# Refining a minibinder against a DUF427 protein from Ferroplasma

How does a small protein grip a surface made of strands and loops, where exposed backbone lies among charged, polar and aromatic side chains? It has to satisfy hydrogen-bonding groups, cover nonpolar patches and accommodate charges all at once. Here a 65-residue minibinder faces that problem on a DUF427 domain-containing protein from Ferroplasma sp.

Target sequence: MVHKIDYEKNGHHITVSPLKGRIKITLDGNTLAESTHALELKEDGYEKVYYIPLKDVKAEVIRSGTRTVCHYKGKASYYSMKLNDRIVKDAIWQYSDPSPEFTVLKDYVSFYTKNIDHVEISEE

Starting binder: QPPLVFRVEADEDEEEAAEAILDFLREFADTEEAYELYKKGTLTEYFRDLPLPASIKIYPIPPPQ

Folding the sequences together gives this model.
């Protein structure tokens, strides 16, 4: 059972909560990920983001040397996707070394929306 | 206050330096100086002037949500 996060600091608000139902993410007719255990992250000033357990990623991934750090959520690592005959560089991120308040994200990934054709959410 | 996110790109043989830079940036992002530079739009210029190894690049970017 994943705990809901309701974080606020300096007037900036972030929530993380279980997404009800099944999520399916596709690109060019390929299923990239499908899960009934996704999380929904909402952050002030940004559109919501879906986090999917790394184990539920179906796309072939290649670890990238790219790193980022966010002062609220911590350090992230990146993956590229191999799709048929091409590589989509740094299409997926993971907070692999998250801030203590966001440790729930450690085993989850999210996809850049420009690399997604469709997101389908359906009830189980 | 909006999140500050920094991207670090480094060559394979620079991983230890990259990790140290990430640690520094994590602390720097909590400072008033970083926020003021962000508001002025001058963070990129700030990092351009740092004496970094040629293979390491730092970018302020919109956060991955």

All structures and binding changes described here are computational predictions, not experimental observations.

At the outset, the binder's first strand pairs with the target strand carrying Arg67 and Val69, its first helix lies against the same region, and both of its ends touch the target. Each round alters the parent, meaning the best design so far.

## Round 1: F6I/V8S

The binder's Phe6 and Val8 form backbone hydrogen bonds with target Val69 and Arg67, respectively. Introduce F6I/V8S and what you get is a steep decline in predicted binding.

The variant has no reliable bound pose. Although these bonds use the backbone, the side chains may hold the strand in position, and serine is less hydrophobic and less suited to a strand than valine. Either substitution could be responsible, and neither is kept.

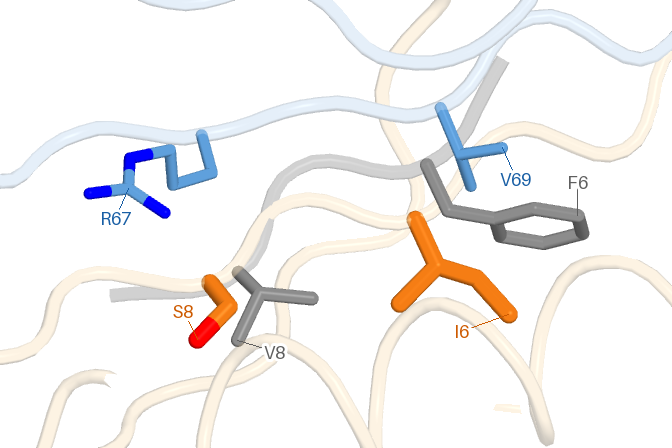
F6I/V8S beside target Arg67 and Val69, with old side chains in gray, new ones in orange and target residues in blue. Only one of the repeated predictions is pictured each time, with dashes for its possible hydrogen bonds; the text follows the consensus of the predictions, so the two can differ.

## Round 2: D30E/A54P

Asp30, on the binder's first helix, only grazes target His71, while Ala54 sits in a loop with no steady target contact. With D30E/A54P, the binder may well bind more avidly, according to the prediction.

Glu30 now packs against His71, plausibly because its extra methylene supplies the reach. Pro54 stays clear of the target but may stiffen its loop. Their contributions cannot be separated, and both enter the parent.

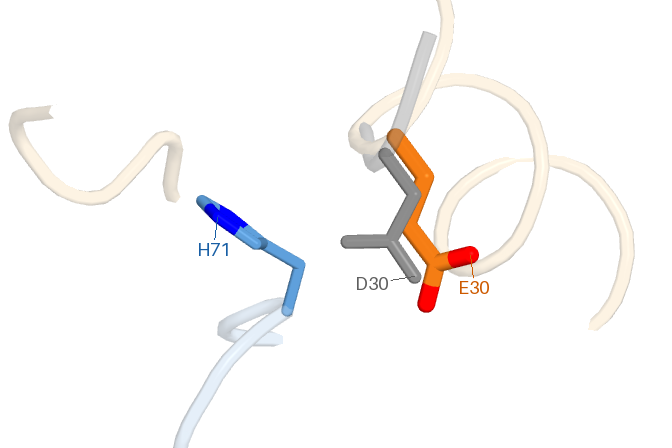
D30E beside target His71.

## Round 3: V8W/E19R

Binder Val8 pairs with the backbone of target Arg67. Glu19, on the first helix, forms salt bridges with target Arg67 and Lys75, though it also lies near the like-charged Asp97. Basically, V8W/E19R pushes predicted binding sharply downward.

No convincing pose emerges. Tryptophan may crowd the paired strands, and arginine would bring positive charge to an already positive patch. The parent stands.

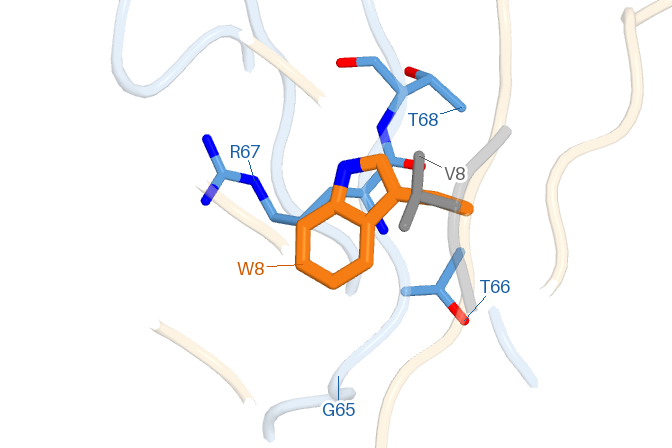
V8W laid onto the parent's pose, with target Gly65, Thr66, Arg67 and Thr68.

## Round 4: Y59R

Tyr59, on the binder's second strand, has no regular partner on the target. When Y59R is applied, predicted binding should persist essentially unchanged.

Arg59 finds no partner either, which probably explains why such a different side chain is tolerated. The parent keeps tyrosine.

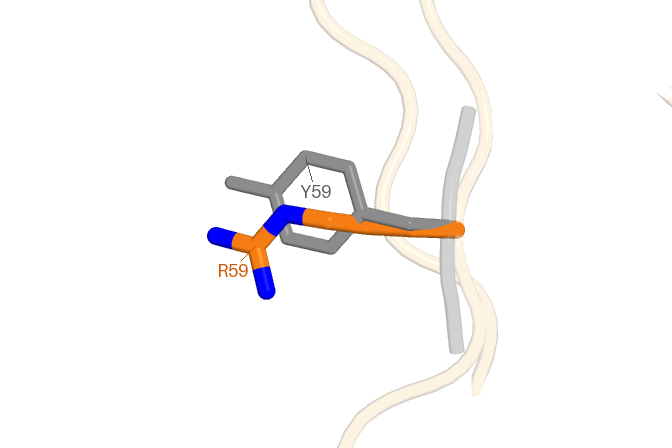
Y59R, with no target residue close enough to draw.

## Round 5: A29G

Ala29, on the binder's first helix, packs against target His71. Consequence of A29G: weakened binding in the model.

Gly29 scarcely reaches His71. Binder Glu19 and Leu22 also lose their contacts with target Arg67, although Glu15 gains salt bridges to Arg67 and Lys75, and Leu4 packs on His71. Removing the methyl group likely costs both packing and helix stability, so alanine stays.

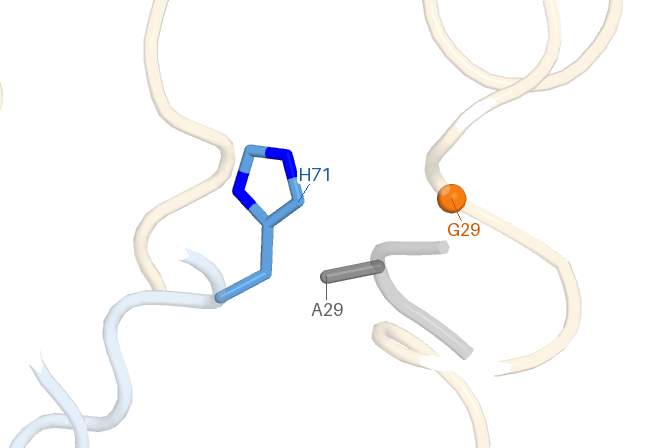
A29G beside target His71.

## Round 6: L22Y

Leu22, on the binder's first helix, nestles against target Arg67, Thr68, Val69 and Lys75. If L22Y is introduced, the predicted verdict for binding is impairment.

Tyr22 touches the same residues, but binder Arg7 loses its salt bridge to target Asp90, and Pro3 leaves target His12. New contacts, including binder Leu25 on target Val69, do not compensate. The larger ring may nudge the binder out of its preferred seat. Leucine is retained.

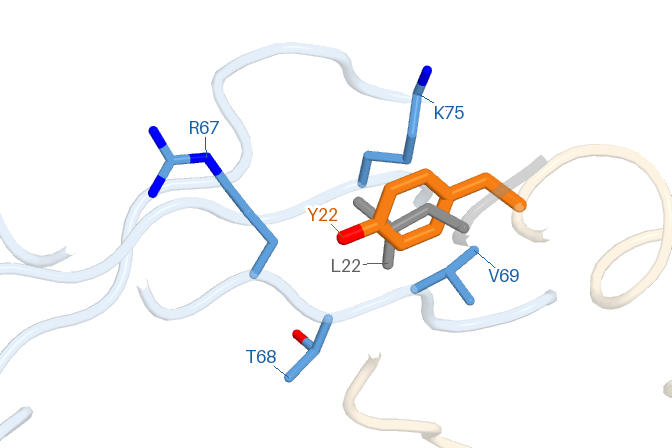
L22Y among target Arg67, Thr68, Val69 and Lys75.

## Round 7: K39E

Lys39 lies on the binder's second helix, without lasting target contact. Introduce K39E and what you get is an improvement in predicted binding.

Glu39 makes no steady contact either, and packing is lost between binder Pro3 and target Tyr46 and between binder Leu22 and target Thr68. The contacts do not explain the gain, which might reflect overall charge or the binder's own stability. K39E joins the parent.

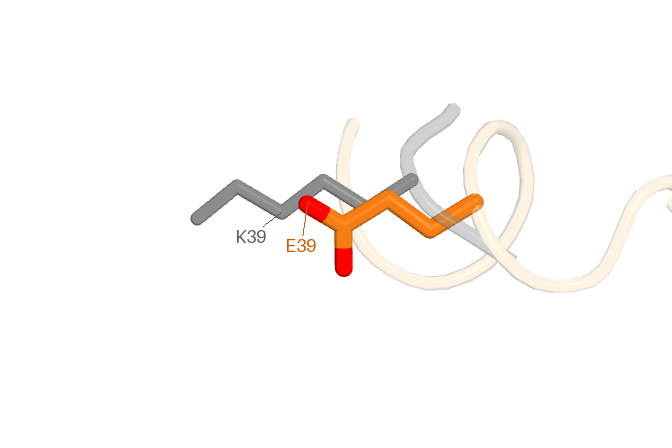
K39E, with no target residue within drawing range.

## Round 8: F6Q/P64R

Binder Phe6 pairs with the backbone of target Val69, and Pro64, in the binder's tail, rests in this parent on target Gly45 and Tyr46. With F6Q/P64R, the binder may well bind far less avidly in the model.

The prediction settles on no dependable pose. As in round 1, Phe6 is replaced, hinting that its ring supports the strand, but a long, charged residue in the tail could also be at fault. Both substitutions are dropped.

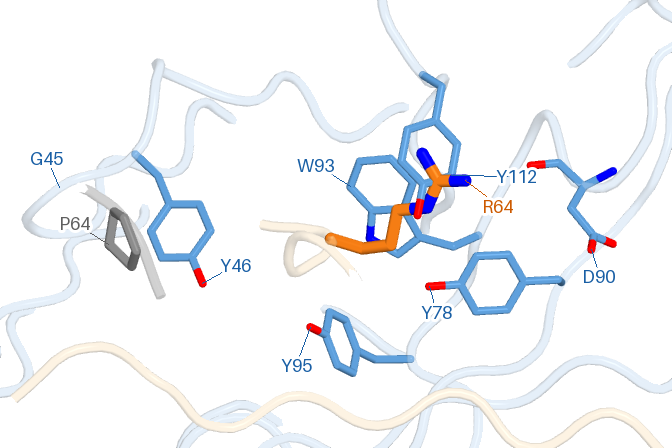
P64R laid onto the parent's pose, with target residues including Gly45, Tyr46 and Trp93.

## Round 9: S55R/I58P

Neither the binder's loop residue Ser55 nor its second-strand Ile58 regularly touches the target. Basically, S55R/I58P pushes predicted binding nowhere in particular.

The new residues also stay off the interface, perhaps why even a strand proline is tolerated. Binder Val5 and Leu22 gain packing on target Thr68, and binder Ala10 bonds to the backbone of target Gly65, without evident benefit. The parent is unchanged.

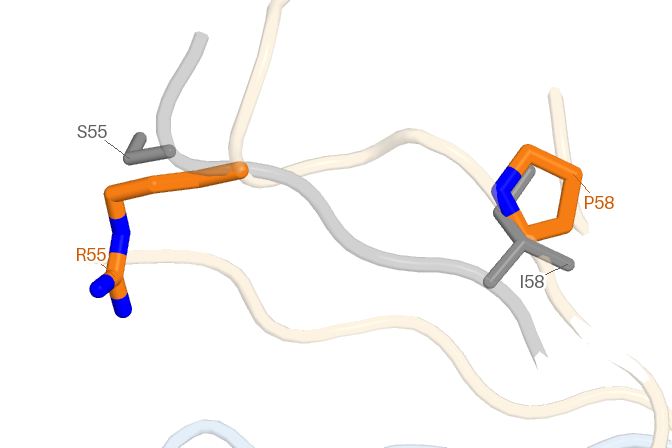
S55R/I58P, with no target residue near enough to show.

## Round 10: P64N

Binder Pro64 lies against target Gly45 and Tyr46. When P64N is applied, the computed grip on the target should remain about the same.

Asn64 merely brushes target Tyr46, Glu47, Val49, Trp93 and Tyr112, while binder Glu30 gains a salt bridge to target Lys9. Proline's packing therefore seems dispensable, which shifts suspicion in round 8 toward F6Q without clearing arginine. P64N is not adopted.

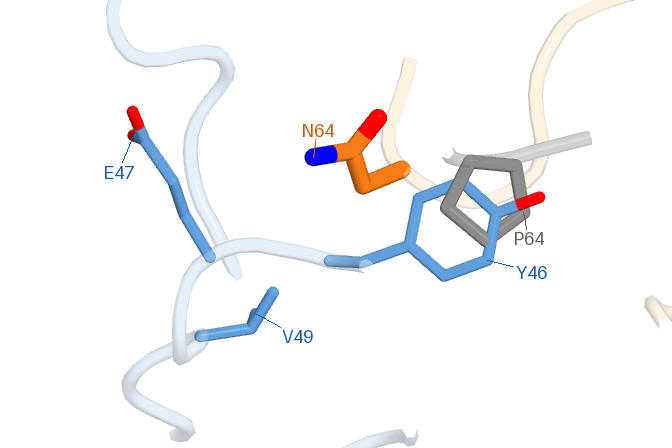
P64N with the old binder laid onto the new pose, beside target Tyr46, Glu47 and Val49.

## Round 11: E12K/E19R

The binder's loop residue Glu12 has no steady target contact, whereas Glu19 bridges target Arg67 and Lys75. Consequence of E12K/E19R: greatly weakened predicted binding.

Lys12 remains out of contact, and Arg19 only skims Lys75, with the salt bridges gone. Charge reversal at position 19 is the likelier cause, consistent with round 3, although E12K also makes the binder more positive. Both glutamates stay.

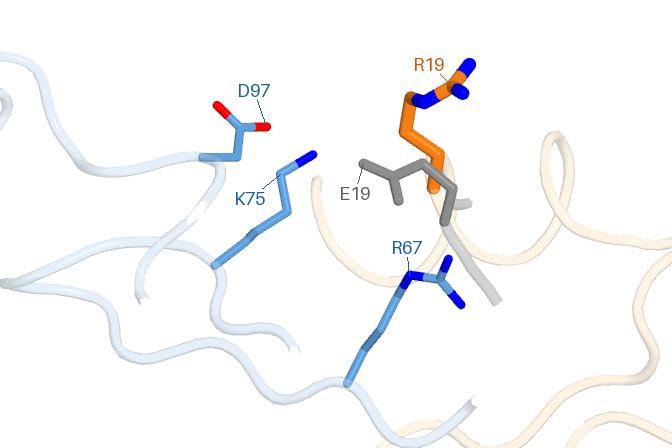
E19R near target Arg67, Lys75 and Asp97.

## Round 12: L22W

In this parent, binder Leu22 packs against target Arg67, Val69 and Lys75. If L22W is introduced, the predicted verdict is severe impairment.

No trustworthy pose remains. Tryptophan fares worse against its parent than tyrosine did, suggesting a space too confined for aromatic bulk. Leucine is kept.

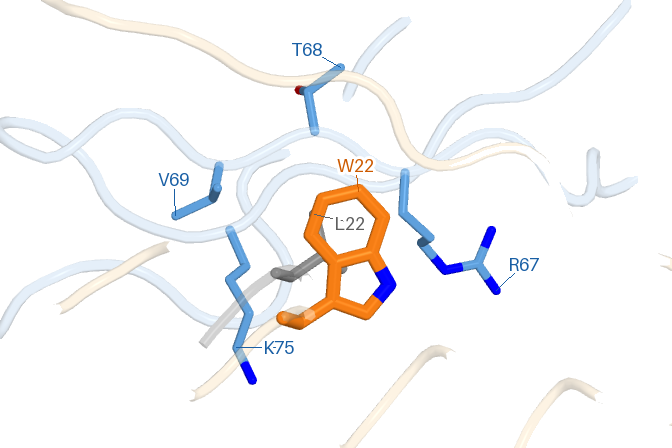
L22W with target Arg67, Thr68, Val69 and Lys75.

## Round 13: Q1D/L22M

Binder Gln1 makes backbone hydrogen bonds to target Asn10 and Tyr72, and Leu22 sits against target Arg67, Val69 and Lys75. Introduce Q1D/L22M and what you get is a decline in computed binding.

Asp1 preserves those bonds and adds packing on Asn10, while Met22 keeps leucine's partners. As with L22Y, binder Arg7 loses its bridge to target Asp90 despite gains elsewhere. Leucine's compact, branched shape may matter, but Q1D could contribute too. Neither is carried forward.

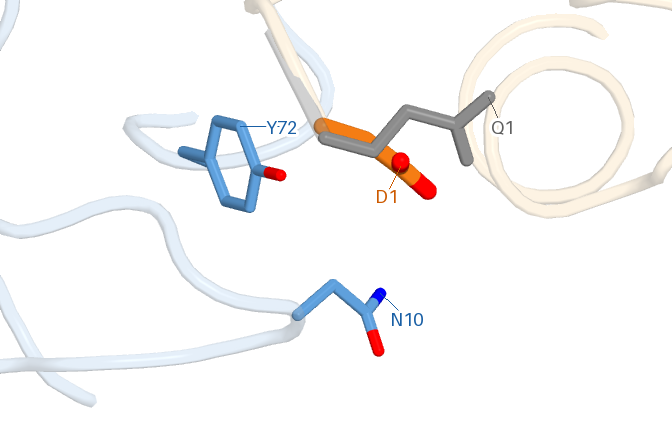
Q1D beside target Asn10 and Tyr72.

## Round 14: V8E/D23L

Binder Val8 pairs with the backbone of target Arg67, and Asp23, on the first helix, forms a salt bridge with target Lys75. With V8E/D23L, the modelled binder may well bind much less avidly.

The pose becomes too uncertain to interpret. Glutamate suits a strand less well than valine, and leucine cannot form a salt bridge, so either could be the cause. The parent stands.

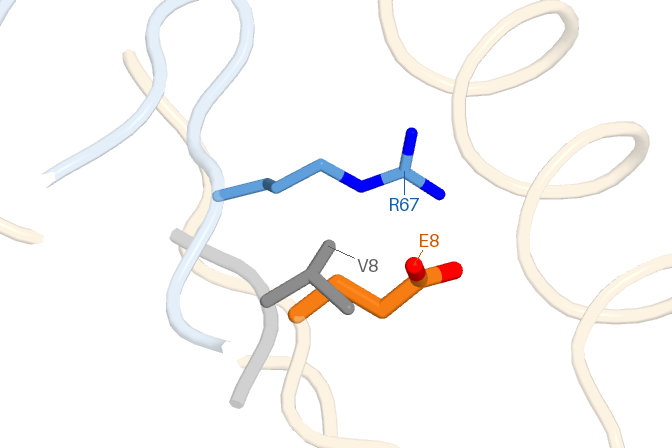
V8E beside target Arg67.

## Round 15: D11P/T42E

Asp11, in the loop after the binder's first strand, and Thr42, on its third helix, both lack steady target contacts. Basically, D11P/T42E pushes predicted binding upward.

Neither replacement engages the target, but the neighboring binder Ala10 gains a backbone hydrogen bond with target Gly65. Proline may shape the loop to extend the strand pairing. However, that bond brought no clear benefit in round 9, and Glu42 may contribute. Both substitutions enter the parent.

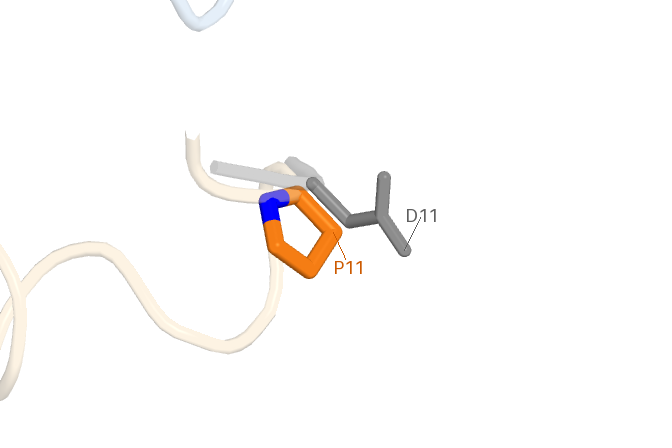
D11P, with no target residue close enough to appear.

## Round 16: E9R/E19W

Glu9, on the binder's first strand, lightly touches target Gly65 and Thr66, while Glu19 bridges target Arg67 and Lys75. When E9R/E19W is applied, predicted binding should weaken.

Arg9 hydrogen-bonds to and packs on Thr66 and forms a salt bridge with target Asp90, but it approaches the like-charged target Lys89, and binder Arg7 loses its own bridge to Asp90. Trp19 packs on Arg67 and Lys75 without balancing their charge, though binder Glu15 now bridges Arg67. These trades appear unfavorable overall, and the pair is discarded.

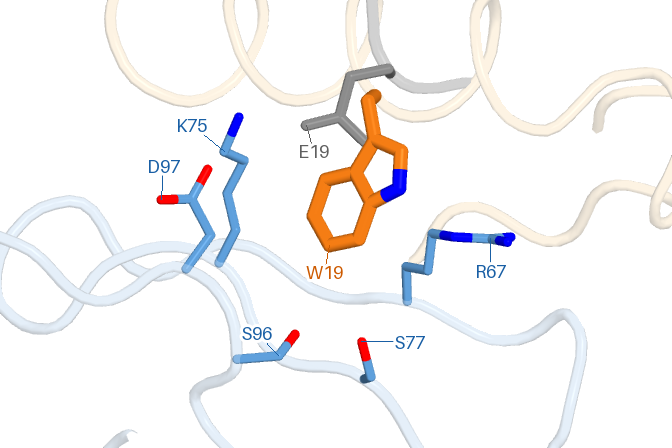
E19W with target residues including Arg67, Lys75 and Asp97.

## Round 17: E19Q/D23E

Binder Glu19 and Asp23 both form salt bridges with target Lys75, and Glu19 also engages target Arg67. Consequence of E19Q/D23E: weakened binding, as computed.

Gln19 offers Lys75 only a hydrogen bond, and Glu23 hardly reaches it. Binder Glu15 picks up Arg67, but the hydrogen bonds from binder Ala10 to target Gly65 and from binder Arg26 to target Ser99 disappear. Both charge and side-chain geometry probably matter here. The parent is retained.

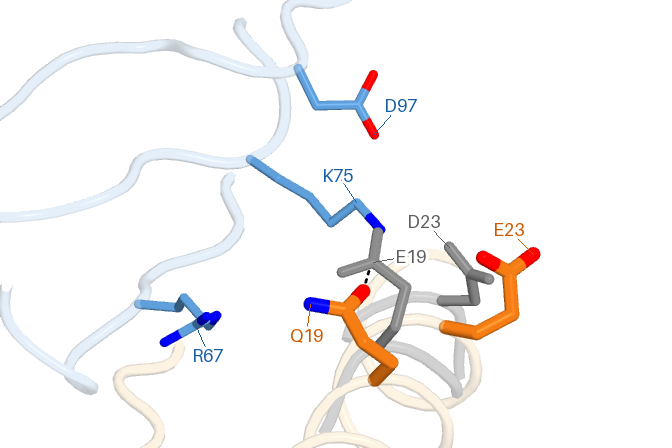
E19Q/D23E near target Arg67, Lys75 and Asp97.

## The resulting design

The best design is the parent from round 15, carrying D11P/D30E/K39E/T42E/A54P. It is predicted to bind far better than the starting binder, with a confidently modelled interface. Among the substituted residues, only Glu30 steadily touches the target, packing on and hydrogen-bonding to His71.

Final binder: QPPLVFRVEAPEDEEEAAEAILDFLREFAETEEAYELYEKGELTEYFRDLPLPPSIKIYPIPPPQ

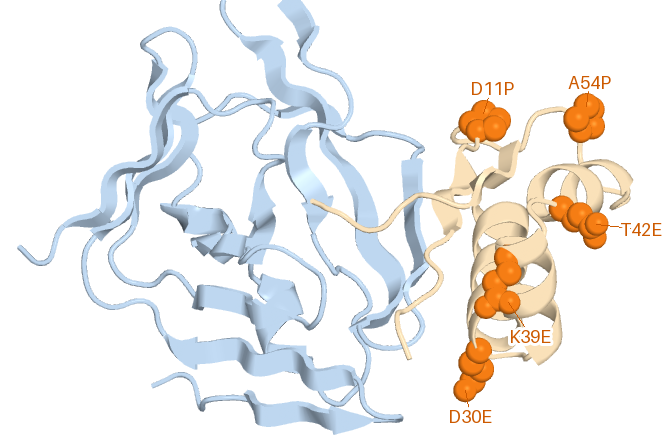
The whole final complex, with the target in pale blue, the binder in pale orange and side chains that differ from the start as orange spheres.

## What this target wants from a binder

The predictions favor backbone pairing of binder Phe6, Val8 and Ala10 with target Val69, Arg67 and Gly65, with binder Arg7 reaching target Asp90. Hydrophobic, strand-friendly Phe6 and Val8 look worth preserving: every variant replacing either loses its pose, though always alongside another substitution.

On the binder's first helix, the predictions favor Glu19 and Asp23 facing the target's positive Arg67 and Lys75 patch, with a compact leucine at 22 and Arg26 over target Val69. Against target His71, they favor alanine at binder position 29 and, tentatively, glutamate at 30. They discourage aromatic bulk at 22, glycine at 29 and, judging from paired substitutions, loss or reversal of the charge at 19.

The binder's ends add contacts through Gln1, Pro3, Pro63 and Pro64, although position 64 also accepts asparagine. With the central contacts preserved, the predicted gains come from variants that add loop prolines or helix glutamates, mostly away from the interface.